# Substitutions in a minibinder against a HicA family toxin

The target was a HicA family toxin of a type II toxin-antitoxin system, from an unclassified Methanoculleus.

Target sequence: MSRRPANRKARYHQISSTRSISLPRHPVVSGFETIKALKKLGFSFLRQVGSHVQMRKVVEGRRLRVTIPLHDELSTATLNTIVTDVAEFEGMTKEQIYDLLR

Starting binder: MSKYYEEMIQIGKEYEEAQGEEFTPAEKRVYEQIARQAAKGGGPEIVRFMRKLSEEGKISELLDMIAEDMEQ

Every structure and outcome here was predicted computationally, and none was tested by experiment.

## E61N/L62W

In the starting design, the first baseline, binder E61 and L62 on helix 4 both touched target F32, and E61 formed a salt bridge with target K36. The E61N/L62W mutant was predicted to be a far worse binder than the baseline. It could not be placed reliably on the target. Lost charge pairing, added bulk or both may have been responsible.

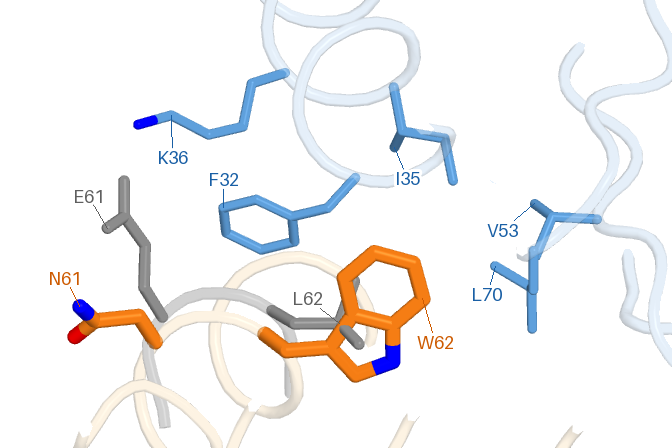
E61N/L62W near target F32, I35 and K36, with old side chains gray, new ones orange and target residues blue. Throughout, dashed lines are the polar contacts of just the one model drawn; the text counts only contacts that most of the models share.

## L62W

Here only binder L62, which lay against target F32, was replaced. Carrying L62W, the binder was predicted to bind worse than the baseline. W62 reached target F32, I35, V53 and L70, but binder E45 and F49 lost target H71, and binder R48 lost its salt bridge to target D72. The large ring probably displaced helix 3. The steeper drop in the double mutant suggested that E61N had done additional harm.

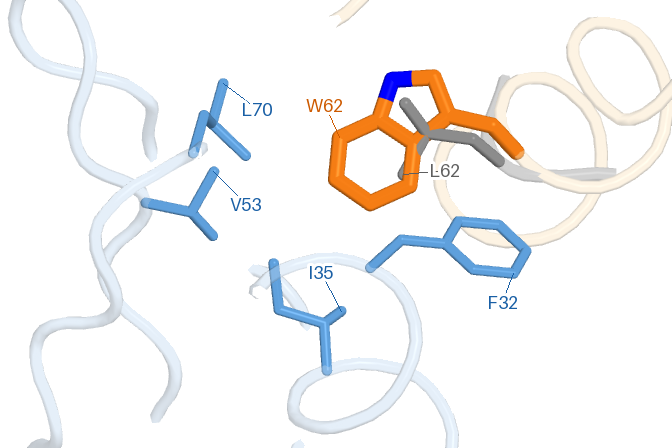
L62W among target F32, I35, V53 and L70.

## F49N

Binder F49, on helix 3, nestled against target F32, L70 and H71. Engineered into the baseline, the F49N substitution greatly loosened predicted binding. No dependable complex emerged. A small, polar asparagine presumably could not cover this largely hydrophobic patch as the phenyl ring had.

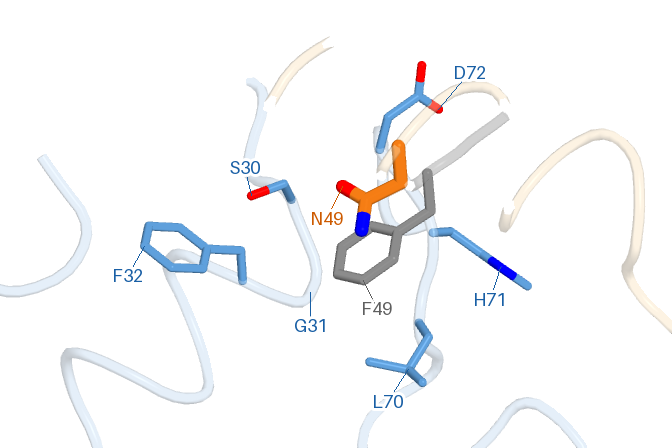
F49N beside target F32, L70 and H71.

## F49Y/D69N

This mutant added a hydroxyl to binder F49, next to target F32, L70 and H71. It also neutralized D69 on helix 4, which paired with target K39, touched S44 and F45, and hydrogen-bonded to the F45 backbone. The mutant's modelled grip was far looser than before. Its position was uncertain, but both a buried hydroxyl and a missing salt bridge could have been costly.

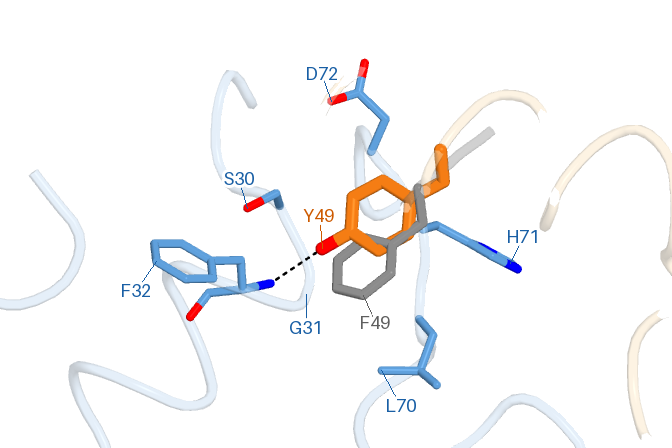
F49Y near target S30, F32, L70 and H71.

## M70K

Binder M70, near the end of helix 4, rested on target F45. The M70K mutant was computed to be a worse binder than the baseline. Lysine made no lasting contact with the target, probably because its charged tip preferred water to the aromatic ring that methionine had covered.

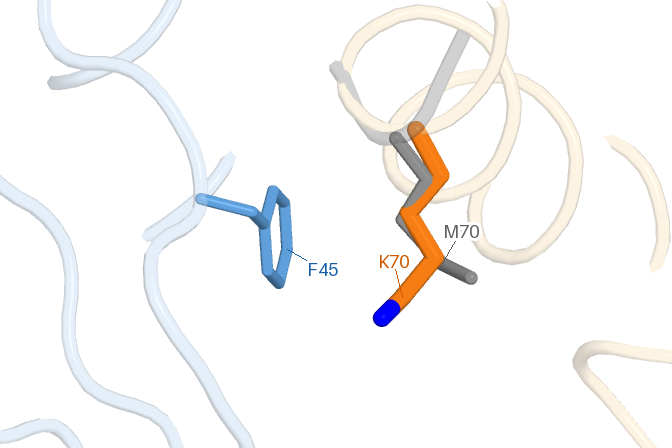
M70K beside target F45.

## Q37L

On helix 2, binder Q37 touched target Q48 and G50 and hydrogen-bonded to the G50 backbone. With Q37L, the binder was expected to bind far worse than the baseline. No trustworthy binding arrangement was found. A leucine side chain cannot form hydrogen bonds, so it may have left that stretch of target backbone without a partner.

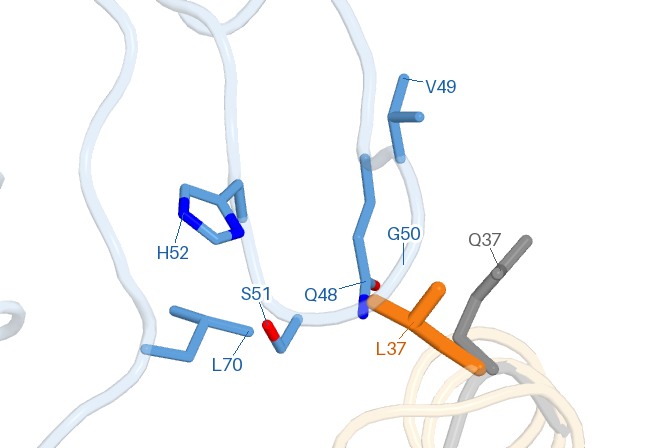
Q37L, overlaid on the baseline pose, near target Q48, G50 and S51.

## F49Y/E61K

Tyrosine again replaced binder F49 at the target's F32, L70 and H71 patch, now with a charge reversal at binder E61, the partner of target K36. Together, F49Y/E61K sharply weakened computed binding. Y49 hydrogen-bonded to target S30 and the F32 backbone but no longer packed against F32. K61 kept its contact with target F32 but lost K36, and binder R48 lost its bridge to target D72. The new hydrogen bonds apparently did not repay these losses.

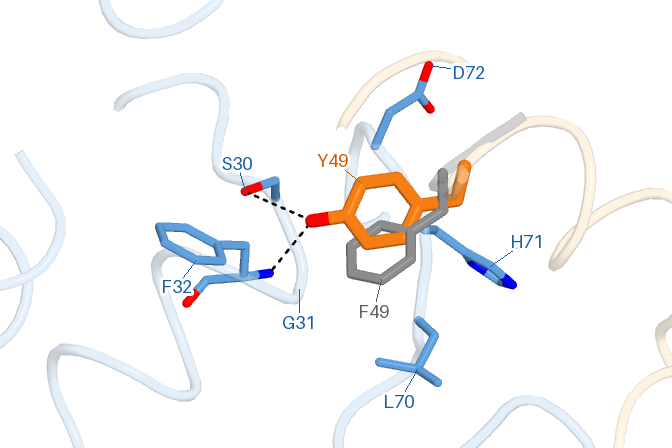
F49Y with target S30, F32, L70, H71 and D72.

## E45Q/L62D

Binder E45, on helix 3, touched target H71, while binder L62 met target F32. The E45Q/L62D mutant's predicted hold was much weaker than the baseline's. Its placement was unresolved. Forcing a charged aspartate against a hydrophobic ring seemed the likelier problem, although neither substitution was tested alone.

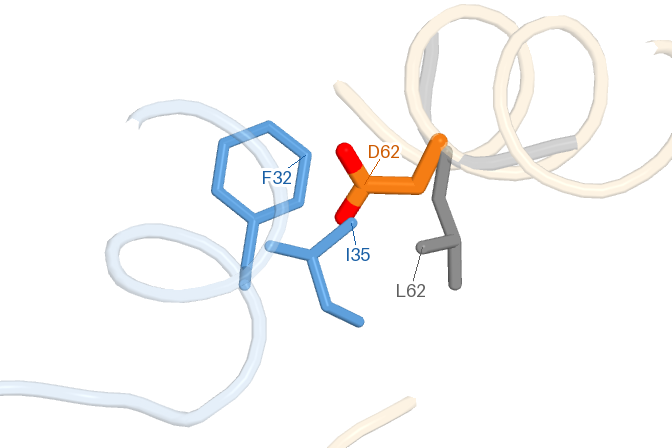
L62D, overlaid on the baseline pose, beside target F32 and I35.

## I46N/M65Q

Binder I46 on helix 3 touched target S51, and M65 on helix 4 stretched across target F32, I35, K36 and K39. The I46N/M65Q mutant was predicted to be a far poorer binder than the baseline. N46 kept target S51 and hydrogen-bonded to the target L70 backbone, while Q65 made only a backbone hydrogen bond with target K39. Losing methionine's broad nonpolar contact plausibly outweighed the polar gains.

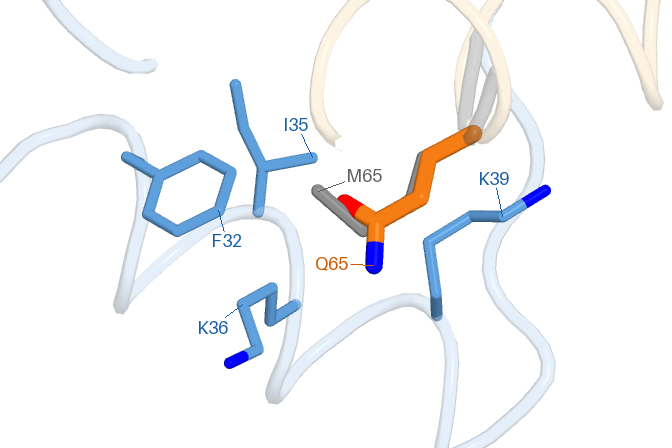
M65Q near target F32, I35, K36 and K39, with the old binder overlaid on the new pose.

## K58R

Binder K58, on helix 4, leaned against target F32. Carrying K58R, the binder bound worse than the baseline in the prediction. Arginine still touched F32 but brought its positive charge close to target K36, so repulsion may explain the cost of this conservative swap.

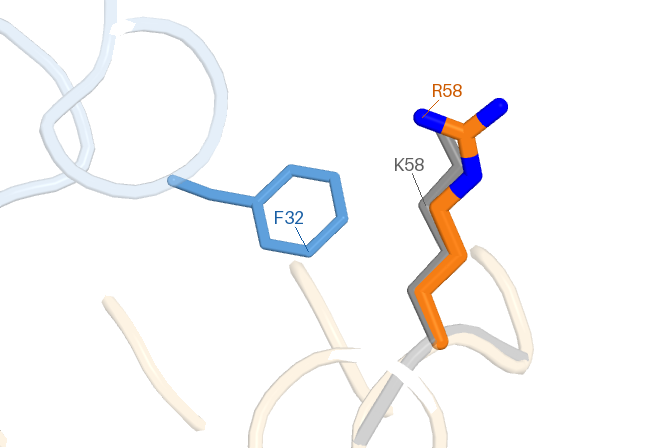
K58R beside target F32, with the old binder overlaid on the new pose.

## M65E/E68I

Binder M65 covered the target helix from F32 to K39, and nearby binder E68 formed a salt bridge with K39. Introduced into the baseline, M65E/E68I greatly loosened modelled binding. The complex was too uncertain to read contacts from. The pair probably mismatched both sites, putting charge on a nonpolar surface and a nonpolar group beside a charge.

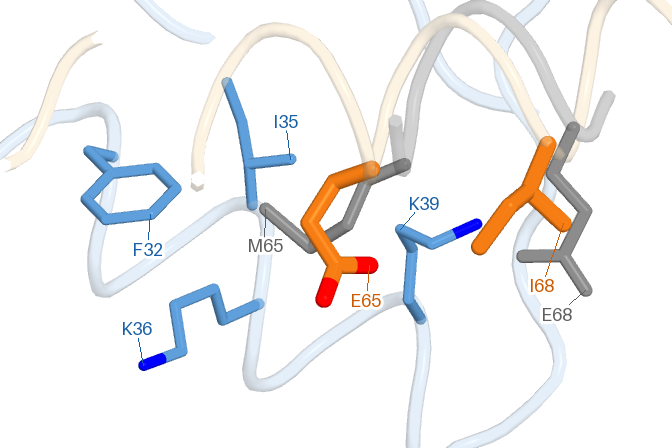
M65E/E68I along target F32, I35, K36 and K39.

## I34N/E45Y

Binder I34, on helix 2, only grazed target Q48, and binder E45 lay against target H71. The I34N/E45Y mutant's predicted grip was about as tight as before, and the baseline was retained. N34 hydrogen-bonded to target Q48, and Y45 kept the H71 contact. An exposed hydrogen bond may have gained little over bonds to water, or the two effects may have cancelled.

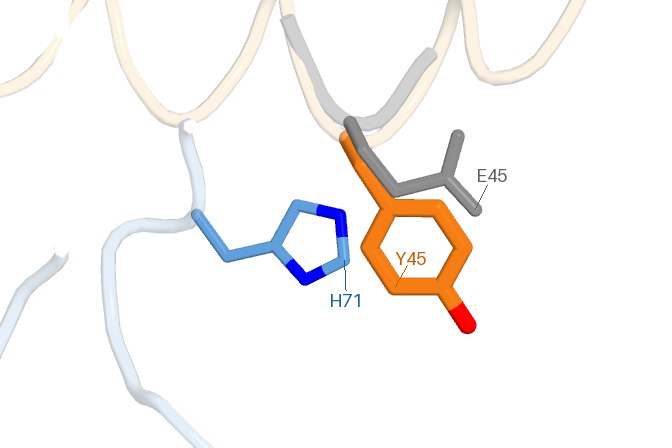
E45Y beside target H71.

## F49I/I66T

Binder F49 sat against target F32, L70 and H71, and I66 on helix 4 against target F45. The F49I/I66T mutant was computed to be a much worse binder than the baseline. It had no reliable docked position. Both replacements were smaller, and threonine more polar, so packing may have suffered at both hydrophobic patches.

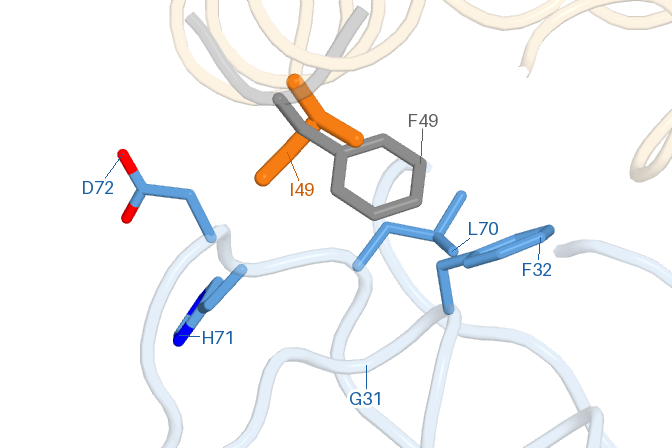
F49I near target F32, L70 and H71.

## I46V/L53Y

On helix 3, binder I46 contacted target S51, and binder L53 contacted target F32. Bearing I46V/L53Y, the binder was predicted to bind far worse than the baseline. How it would sit remained unclear. Tyrosine might have crowded the side chains around target F32, while the shorter valine might have left a gap.

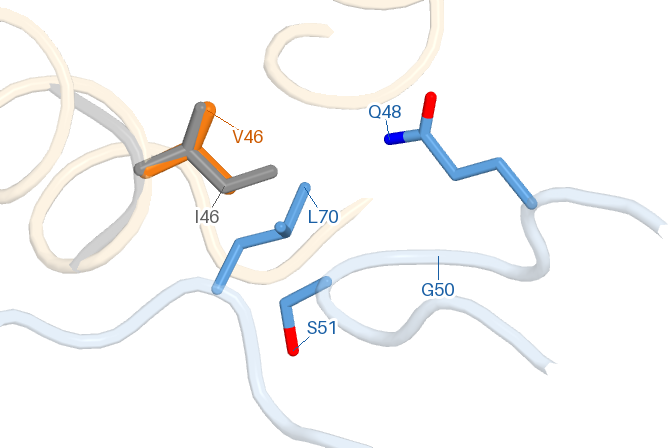
I46V, overlaid on the baseline pose, near target G50, S51 and L70.

## G12A/E56K

Neither binder G12 on helix 1 nor E56 on helix 3 touched the target consistently. Engineered into the baseline, G12A/E56K tightened predicted binding, and this mutant became the new baseline. Neither new residue made a persistent contact, and binder R48 lost its bridge to target D72, so the contacts did not explain the gain. Alanine may have steadied its helix, or lysine may have suited nearby acidic target residues.

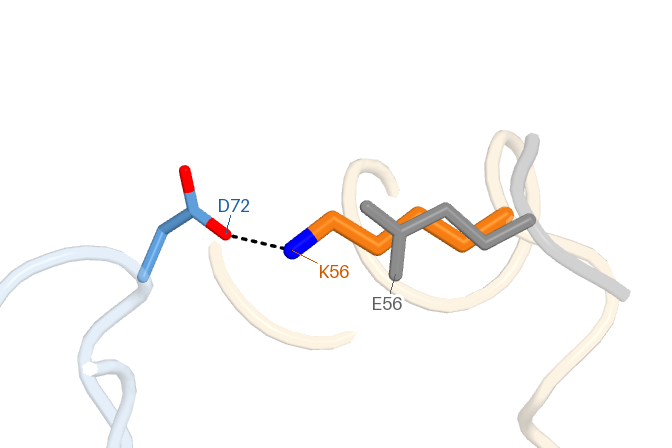
E56K with target D72.

## E45R/D69L

Binder E45 touched target H71, while binder D69 engaged target K39, S44 and F45. The E45R/D69L mutant's computed grip was far looser than the new baseline's. No credible complex was obtained. Leucine could supply neither aspartate's salt bridge nor its hydrogen bond to the target backbone, a likely cost, though arginine may also have contributed.

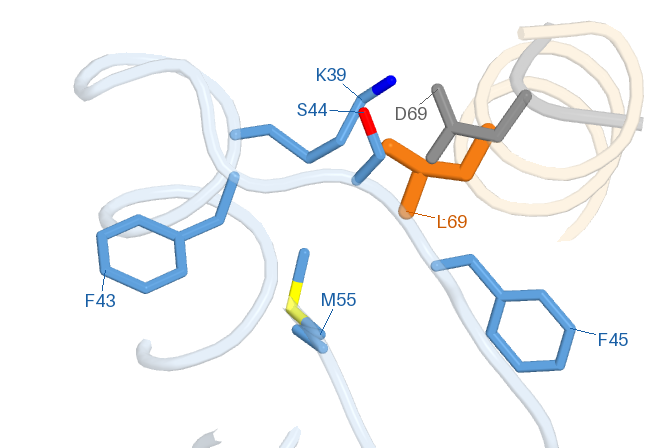
D69L, overlaid on the baseline pose, near target K39, S44 and F45.

## F49V/I66M

Binder F49 spanned target F32, L70 and H71, and binder I66 met target F45. The F49V/I66M mutant was predicted to be a far weaker binder than the baseline. M66 still touched target F45, whereas V49 kept L70 and H71 but lost F32. Valine was probably too short to span the patch, though its effect was not isolated.

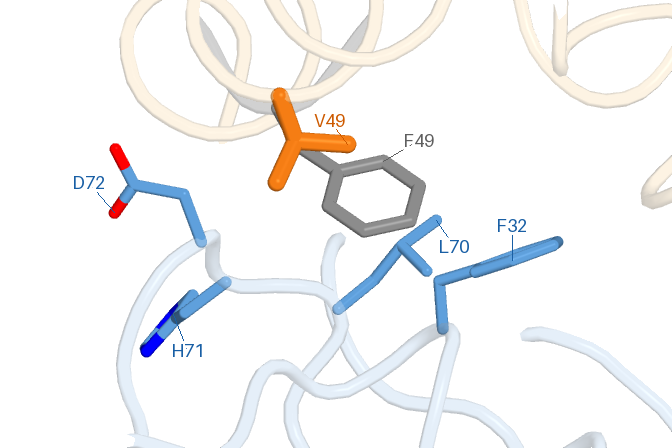
F49V beside target F32, L70 and H71.

## K52H

Binder K52, on helix 3, lay against D72 in a target loop. Carrying K52H, the binder was predicted to bind better than the baseline, and the substitution was kept. H52 also touched target D72, and binder R48 regained its salt bridge to that aspartate. The gain may have come from a better local arrangement of side chains.

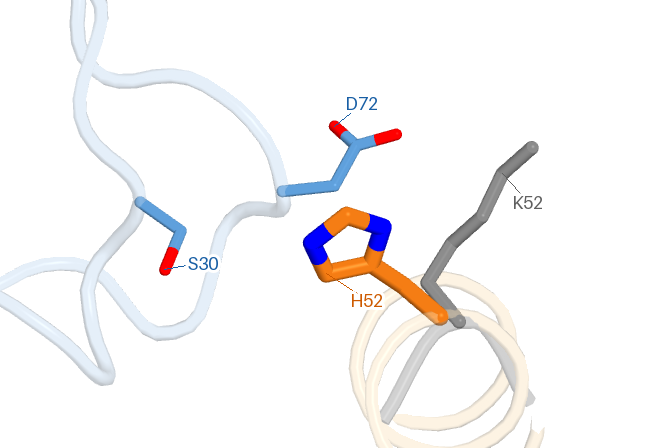
K52H near target S30 and D72.

## Q33H/H52R

Binder Q33, on helix 2, brushed target F45 and Q48, and the newly installed H52 touched target D72. Added to the baseline, Q33H/H52R tightened modelled binding, and both were kept. H33 only skimmed target Q48, and R52 stayed against D72. Binder Q37 stopped packing against target G50, while binder K56 lost a salt bridge it had by then formed with target E33 and was paired with D72. Arginine may have suited the acidic site, but the contacts did not settle which substitution helped.

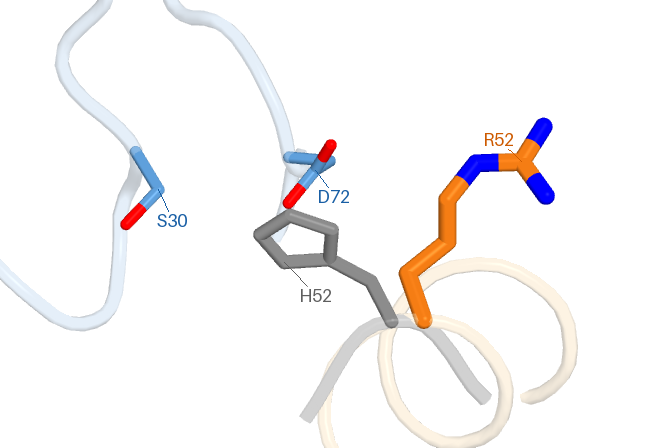
H52R near target S30 and D72.

## The resulting design

The best design carried G12A/Q33H/K52R/E56K. It was predicted to bind far better than the start, with a confidently modelled interface.

Final binder: MSKYYEEMIQIAKEYEEAQGEEFTPAEKRVYEHIARQAAKGGGPEIVRFMRRLSEKGKISELLDMIAEDMEQ

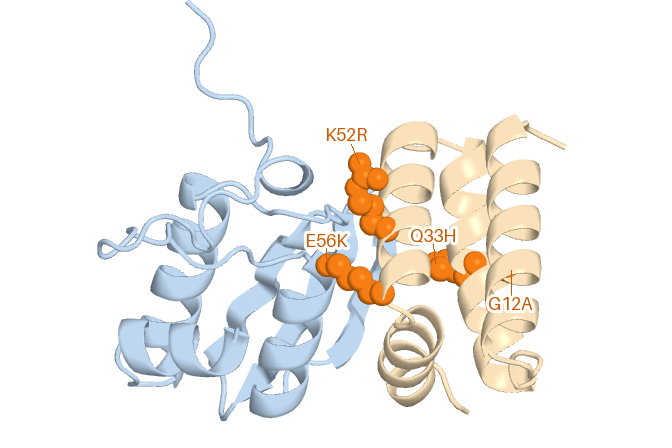
The final complex, with the target pale blue, the binder pale orange and the G12A/Q33H/K52R/E56K side chains as orange spheres.

## What the predictions favored

The predictions favored close hydrophobic packing around target F32 from binder F49, L53, L62 and M65. Every mutant lacking phenylalanine at 49 fared far worse, although only asparagine was tested alone, and leucine suited 62 better than bulky tryptophan. Nonpolar binder I66 and M70 covered a second patch at target F45.

Around these patches, the favored designs kept binder Q37 beside target Q48 and acidic side chains at binder 61, 68 and 69, facing target K36 and K39. The gains came outside the hydrophobic center, ending with alanine at binder 12, histidine at 33, and basic residues at 52 and 56 near target D72.

The predictions argued against shrinking the hydrophobic side chains or making them polar, crowding target F32, removing the acidic partners of the target's lysines, or bringing positive charge close to target K36.